Researcher: The target is an Oscillospiraceae protein containing a ribosomal protein eL8/eL30/eS12/Gadd45 domain. The sequence used is: MNNDRLLNFLGICKRAGMLLSGAETVTKAVNEGKAQLVLYAADVSENSLKGVLKAADANHVTAKRITHSKEELSFALGKHCGIVCTTDPGFAKKMIELTN

The starting design is a 90-residue minibinder: PSIEEIKAIIEDAKKLRKKFRRGEISRAEARRQLRAIVEKHRKTLEEAGLWKSAMEFVGYKIGDDELMDMVIYVVIALLEKKIREIKAAQ

A model of the two together, with the target as the first chain:
Amino acid sequence: MNNDRLLNFLGICKRAGMLLSGAETVTKAVNEGKAQLVLYAADVSENSLKGVLKAADANHVTAKRITHSKEELSFALGKHCGIVCTTDPGFAKKMIELTN
Amino acid sequence: PSIEEIKAIIEDAKKLRKKFRRGEISRAEARRQLRAIVEKHRKTLEEAGLWKSAMEFVGYKIGDDELMDMVIYVVIALLEKKIREIKAAQ
């Protein structure tokens, strides 16, 4: 449901310009040392995730699978996407708190 | 903008958040007070490059208290991020 605290926060972060989305964009942010946290939807395929997860591991960036589907995440963000990140440590901390 | 000017905005927003979380003011009143804070500090927000973002947030239609609380939090977080950027540039 969109009473969900994580999805609501992600929508707000996107509107604040604090959320990057898409596998290519997120991977670039990770490799440039800018990404503080990666979140990905429960149903994103392993093939779609390989590059992002490899980059995240290599750069010591936390990447966490959320319980929400790609459809739920896309609806909350108003665009098609299954993988997001933030470049701000404070937003990353709040996102982690909301995944638990 | 100076760090002190940004901290003044943060303190106003934190006081608002505290009142709202305690149930002392309604969601509608919290939104009005957040707008008043943002407008009070317009010059500082413009100099910080945060005016458009802040006004966009005060314009959101907010249908529940948790979302209102999150909007106030994000305004505070943007300002705290700006302070970190200024310190990093010094």
């Amino acid at each position: 449901m969109n009473n969900d605290r994580l999805l609501n926060f992600l929508g707000i972060c996107k509107r604040a310009g604090m959320l990057l989305s898409g596998a290519e964009t997120v991977t670039k942010a990770v490799n440039e040392g800018k990404a503080q946290l990666v979140l990905y939807a429960a149903d994103v395929s392993e093939n779609s995730l390989k590059g992002v997860l490899k980059a995240a591991d290599a750069n010591h960036v936390t990447a966490k699978r959320i319980t929400h589907s790609k459809e739920e995440l896309s609806f909350a963000l108003g665009k098609h996407c299954g993988i997001v990140c933030t470049t701000d440590p404070g937003f990353a901390k709040k996102m982690i708190e909301l995944t638990n | 903008p100076s760090i002190e000017e940004i901290k003044a905005i943060i303190e106003d927003a934190k006081k608002l958040r505290k009142k709202f979380r305690r149930g002392e003011i309604s969601r509608a009143e919290a939104r009005r007070q957040l707008r008043a804070i943002v407008e009070k500090h317009r010059k500082t927000l413009e100099e910080a490059g945060l005016w458009k973002s802040a006004m966009e947030f005060v314009g959101y239609k907010i249908g529940d208290d948790e979302l209102m609380d999150m909007v106030i939090y994000v305004v505070i977080a943007l300002l705290e991020k700006k302070i970190r950027e200024i310190k990093a540039a010094q």

How does it sit?

Modeller: Every structure and outcome here is computed, and none rests on measured binding. Binder helix 4 lays Met70, Tyr73, Val74, Ala77 and Leu78 across a hydrophobic patch formed by target Phe9, Ile12, Ala16, Met18 and Phe91. At either end, binder Glu66 and Arg84 form salt bridges with target Arg5 and Asp88, respectively. Helix 3 and the following loop cover target Arg15.

Researcher: The first trial is A77S, where binder Ala77 rests against target Phe91. What happens?

Modeller: The prediction is essentially unchanged, so alanine stays. Serine contacts target Met18 instead, and a small polar group seems tolerable here.

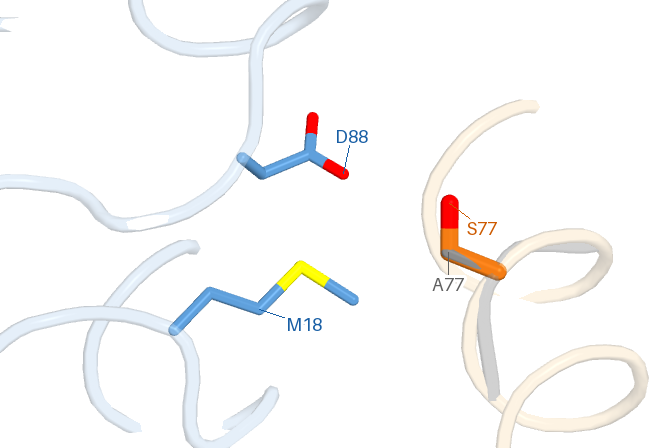
A77S beside target Met18 and Asp88, with the old side chain gray, the new one orange and target residues blue. These views use one predicted model apiece and draw its polar contacts as dashes; the text follows the consensus of the predictions, so the two can differ.

Researcher: What about M70H+Y73S? Met70 touches target Arg5, Phe9 and Ile12, while Tyr73 touches target Phe9 and Lys94.

Modeller: The calculation strongly disfavors it and cannot place the binder reliably. Stripping hydrophobic cover from target Phe9 is a likely cause, though neither mutation is isolated.

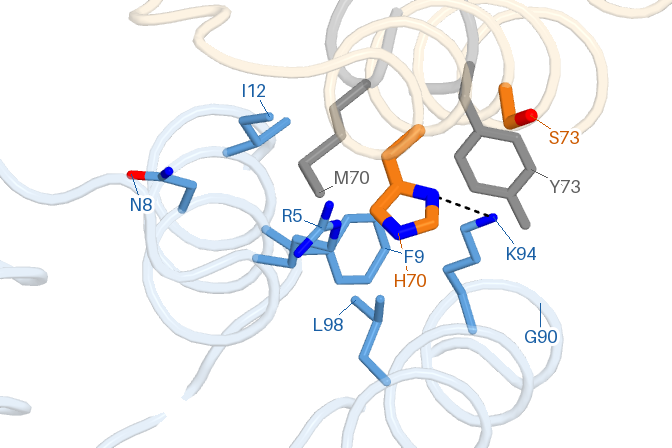
M70H+Y73S with target residues including Arg5, Phe9, Ile12 and Lys94.

Researcher: In L67G+K81F, both on helix 4, Leu67 grazes target Asn8 and Ile12, and Lys81 lies against target Met18 and Asp88.

Modeller: The pair is expected to hurt. Gly67 has no consistent contact, and Phe81 keeps only target Met18. Glycine may destabilize the helix, or losing the lysine near an acidic residue may matter.

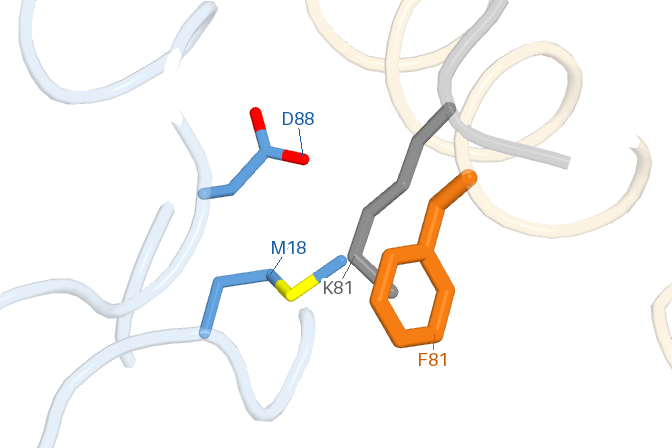
K81F beside target Met18 and Asp88.

Researcher: And V74M? Binder Val74 sits among target Phe9, Ile12 and Phe91.

Modeller: It comes out behind in the prediction. Methionine keeps those partners and adds target Cys13, and binder Met70 reaches target Lys94, but binder Leu78 loses target Ala16. The longer side chain probably crowds the middle of the interface.

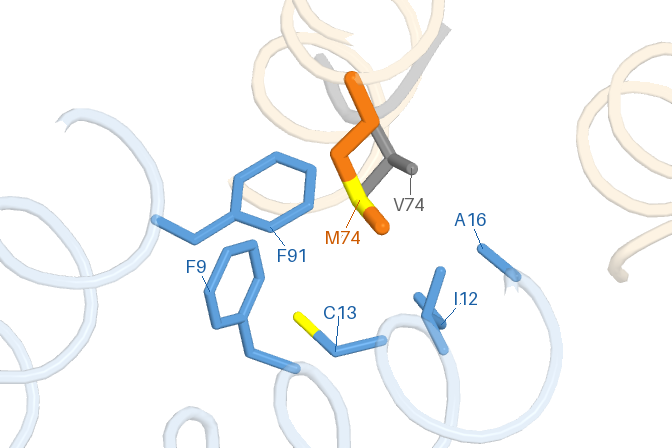
V74M among target Phe9, Ile12, Cys13, Ala16 and Phe91.

Researcher: Y60Q+A77V changes the loop tyrosine lying on target Arg15 and the alanine on target Phe91.

Modeller: The predicted effect is neutral, and neither is kept. Gln60 hydrogen-bonds to target Arg15 and Val77 still meets target Phe91, so each may be an adequate substitute.

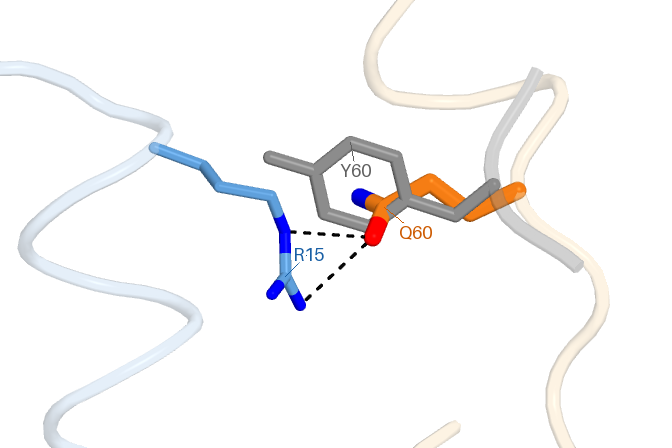
Y60Q beside target Arg15.

Researcher: What does V71A do? Val71, on helix 4, only brushes target Ile12.

Modeller: It comes out level in the prediction, so valine stays. Alanine brushes the same residue, suggesting that this position contributes little in the starting pose.

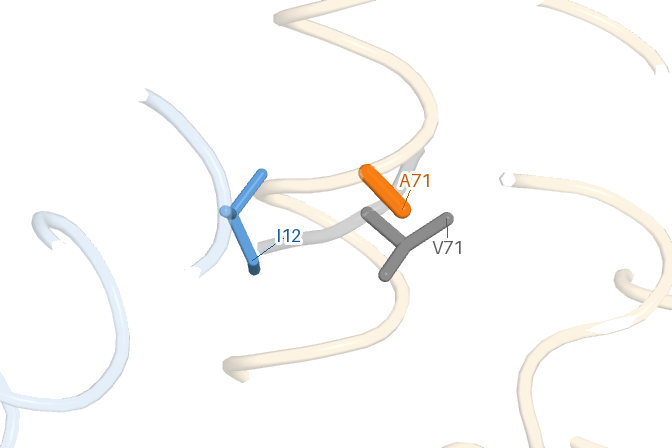
V71A beside target Ile12.

Researcher: And K81Y, replacing the lysine against target Met18 and Asp88?

Modeller: The calculation has no real preference, and lysine remains. Tyrosine holds target Met18 but loses Asp88, so that contact with the acid appears dispensable here.

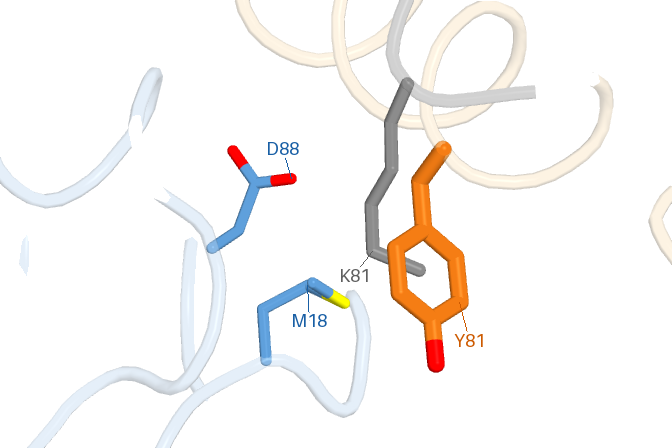
K81Y beside target Met18 and Asp88.

Researcher: M70R+Y73R returns to the binder pair covering target Arg5, Phe9, Ile12 and Lys94.

Modeller: The predicted effect is strongly negative, and no dependable binding pose emerges. The arginines would bring positive charge onto a hydrophobic patch bordered by target Arg5 and Lys94, probably a poor match on both counts.

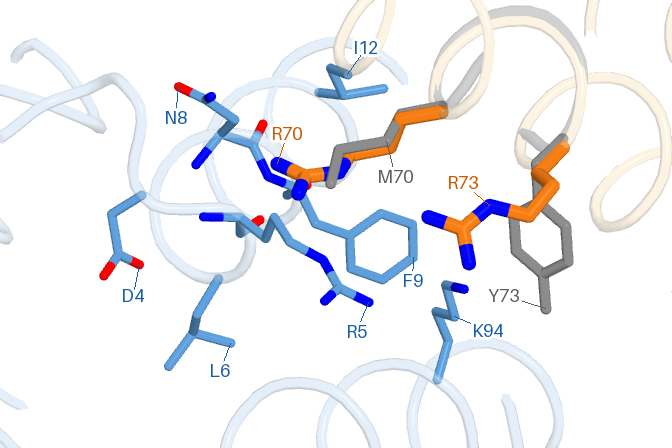
M70R+Y73R laid onto the earlier pose, with target residues including Arg5, Phe9, Ile12 and Lys94.

Researcher: F57L is on helix 3, where Phe57 contacts target Ile12, Arg15 and Ala16. How does it fare?

Modeller: It comes out far ahead in the prediction and becomes the best design so far. Leu57 touches only target Ala16, but binder Ser53 gains a hydrogen bond to that residue's backbone, and binder Val71 settles against target Ile12. Binder Arg17 is no longer near the like charge of target Lys94, while binder Leu78 loses target Ala16. Removing the bulky ring may let the whole binder seat better.

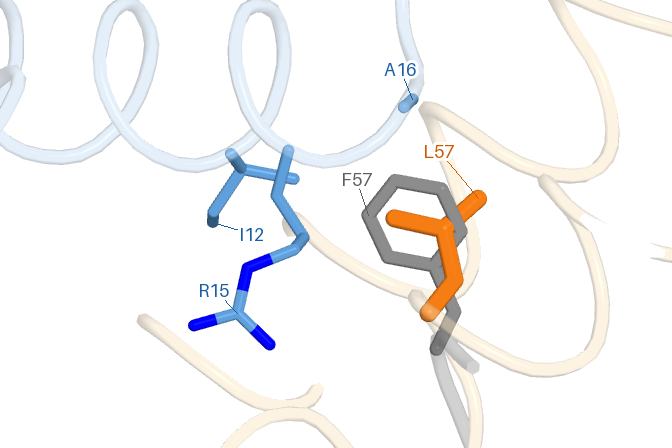
F57L beside target Ile12, Arg15 and Ala16.

Researcher: With F57L carried forward, what of R84L? Arg84 forms the salt bridge to target Asp88.

Modeller: That mutation is expected to hurt. Leucine finds no lasting partner, and although binder Tyr73 gains target Phe91, this apparently fails to make up for the lost charge pair.

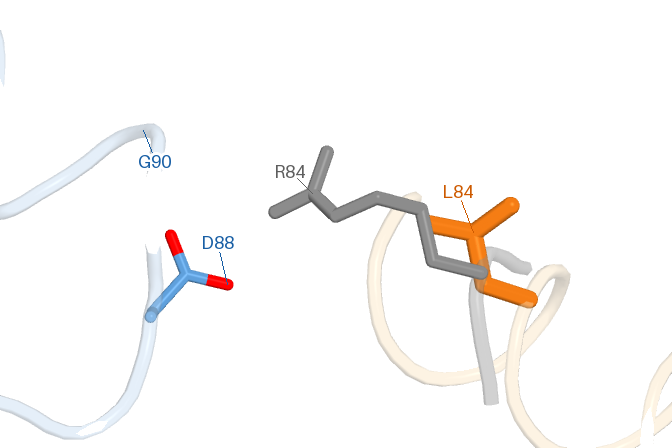
R84L near target Asp88 and Gly90.

Researcher: In E66D+M68F, Glu66 lies along target Arg5 and pairs with its charge, while Met68, also on helix 4, has no regular target contact.

Modeller: The calculation disfavors it. Asp66 retains the salt bridge but loses the packing, and Phe68 stays off the target. The shorter acid may fit less well, or phenylalanine may disturb the binder itself.

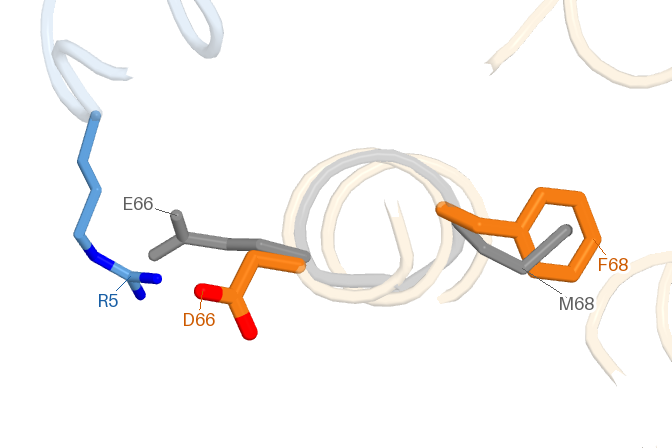
E66D+M68F with target Arg5.

Researcher: And R84P, again at the arginine paired with target Asp88?

Modeller: The predicted effect is negative. Proline makes no stable contact and may distort the helix, but since leucine also falls behind, the missing salt bridge is the simpler explanation.

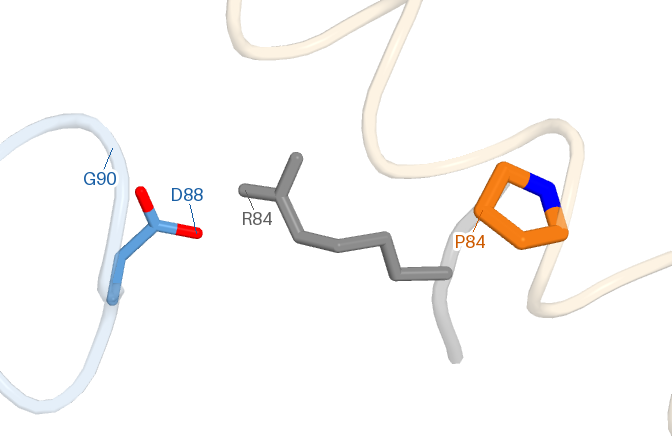
R84P near target Asp88 and Gly90.

Researcher: Y73D changes only the tyrosine against target Phe9 and Lys94.

Modeller: It falls behind in the prediction. Aspartate loses target Phe9 and scarcely reaches Lys94. A complementary charge seems a poor replacement for the ring's broad packing surface.

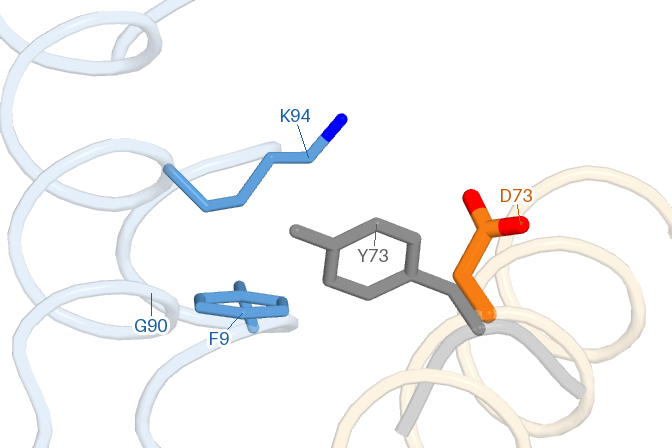
Y73D near target Phe9, Gly90 and Lys94.

Researcher: What about V71A+K81Y? Val71 now rests on target Ile12, and Lys81 on target Met18 and Asp88.

Modeller: Together they are expected to hurt, although each is neutral in the starting design. Tyr81 keeps both partners, while Ala71 only skims target Ile12. Valine may matter more once F57L brings it into contact, but this trial doesn't isolate it.

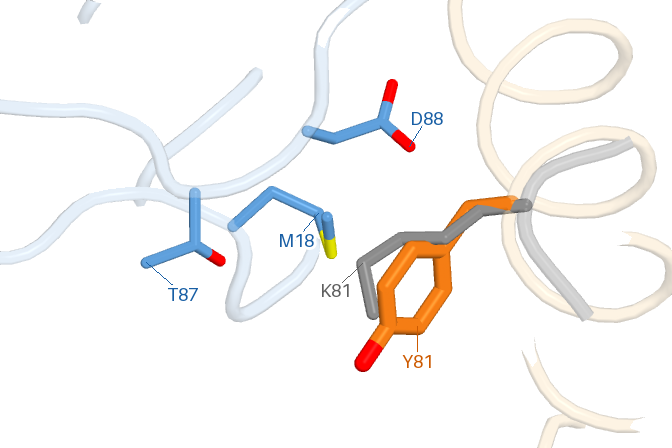
K81Y beside target Met18, Thr87 and Asp88.

Researcher: In Y60M+L67I, Tyr60 currently touches target Ile12 and Arg15, and Leu67 touches target Asn8.

Modeller: The calculation favors the pair, and both join F57L in the best design so far. The new residues keep the same partners, and binder Leu78 gains target Phe91. A subtly better fit is plausible, though the contacts explain little and neither mutation can take sole credit.

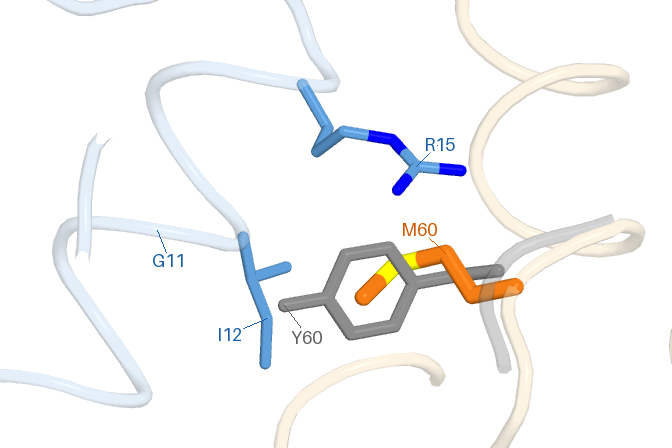
Y60M beside target Gly11, Ile12 and Arg15.

Researcher: On that background, V71W+Y73L replaces the valine on target Ile12 and the tyrosine on target Phe9 and Lys94.

Modeller: It comes out far behind in the prediction. Trp71 still meets target Ile12, but Leu73 keeps only target Lys94. Binder Ser53 loses its hydrogen bond and packing with target Ala16, and binder Ile67 leaves target Asn8. Tryptophan may wedge the surfaces apart while leucine uncovers target Phe9.

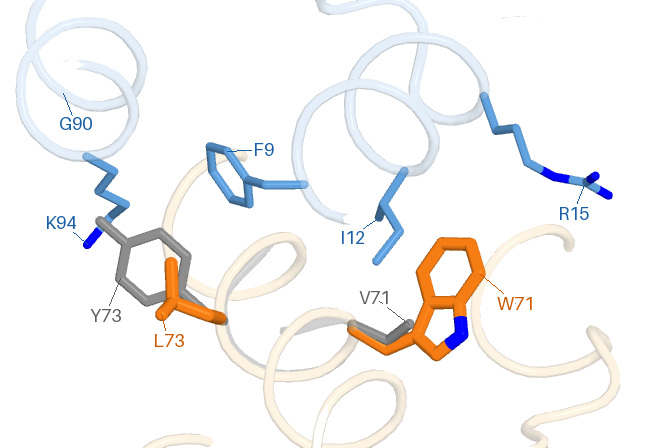
V71W+Y73L with target Phe9, Ile12, Arg15, Gly90 and Lys94.

Researcher: And V74G+A77K? Val74 contacts target Phe9, Ile12 and Phe91, and Ala77 contacts target Phe91.

Modeller: The predicted effect is positive, and both are kept. Gly74 lightly touches target Ile12, Ala16 and Phe91, while Lys77 lies against target Met18 and Asp88, forming a salt bridge with the latter. The pose shifts: binder Leu57 trades target Ala16 for Ile12 and Arg15, binder Met60 gains target Gly11, and binder Ser53 lets go of target Ala16. Glycine may make room for a new seating that lysine secures, though their effects can't be separated.

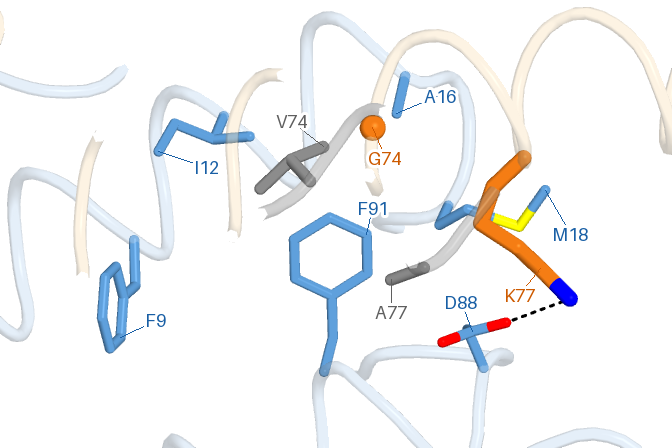
V74G+A77K among target Phe9, Ile12, Ala16, Met18, Asp88 and Phe91.

Researcher: Which design is best overall?

Modeller: The one carrying F57L+Y60M+L67I+V74G+A77K, which is predicted to be far ahead of the start and has a confidently modelled interface: PSIEEIKAIIEDAKKLRKKFRRGEISRAEARRQLRAIVEKHRKTLEEAGLWKSAMELVGMKIGDDEIMDMVIYGVIKLLEKKIREIKAAQ

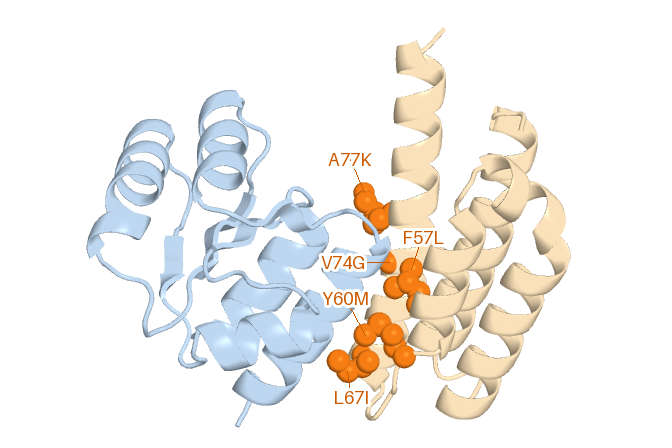
The final complex, with the target pale blue, the binder pale orange and side chains that differ from the start as orange spheres.

Researcher: So what does this target want from a binder?

Modeller: The predictions favor a hydrophobic center with complementary charges around it. In the final pose, binder Met70 covers target Phe9, Phe91 and Lys94, while binder Tyr73 lies against target Gly90 and Phe91 and hydrogen-bonds to Asp88. Binder Ile67, Val71 and Leu78 meet target Phe9, Ile12 and Ala16, respectively. Over target Ile12 and Arg15, leucine is favored at binder position 57, as is methionine at 60 when paired with Ile67.

At the edges, binder Asp64 and Glu66 pair with target Arg5, and Glu66 also with target Lys94. Target Asp88 appears to want a positive partner, supplied by binder Arg84 in the earlier pose and by Lys77, introduced with Gly74, in the final one.

The predictions argue against making binder positions 70 and 73 both polar or positive, giving up the ring at 73, or enlarging 74 to methionine. Glycine at 67, aspartate at 66 and tryptophan at 71 are also suspect, though each appears only alongside another mutation.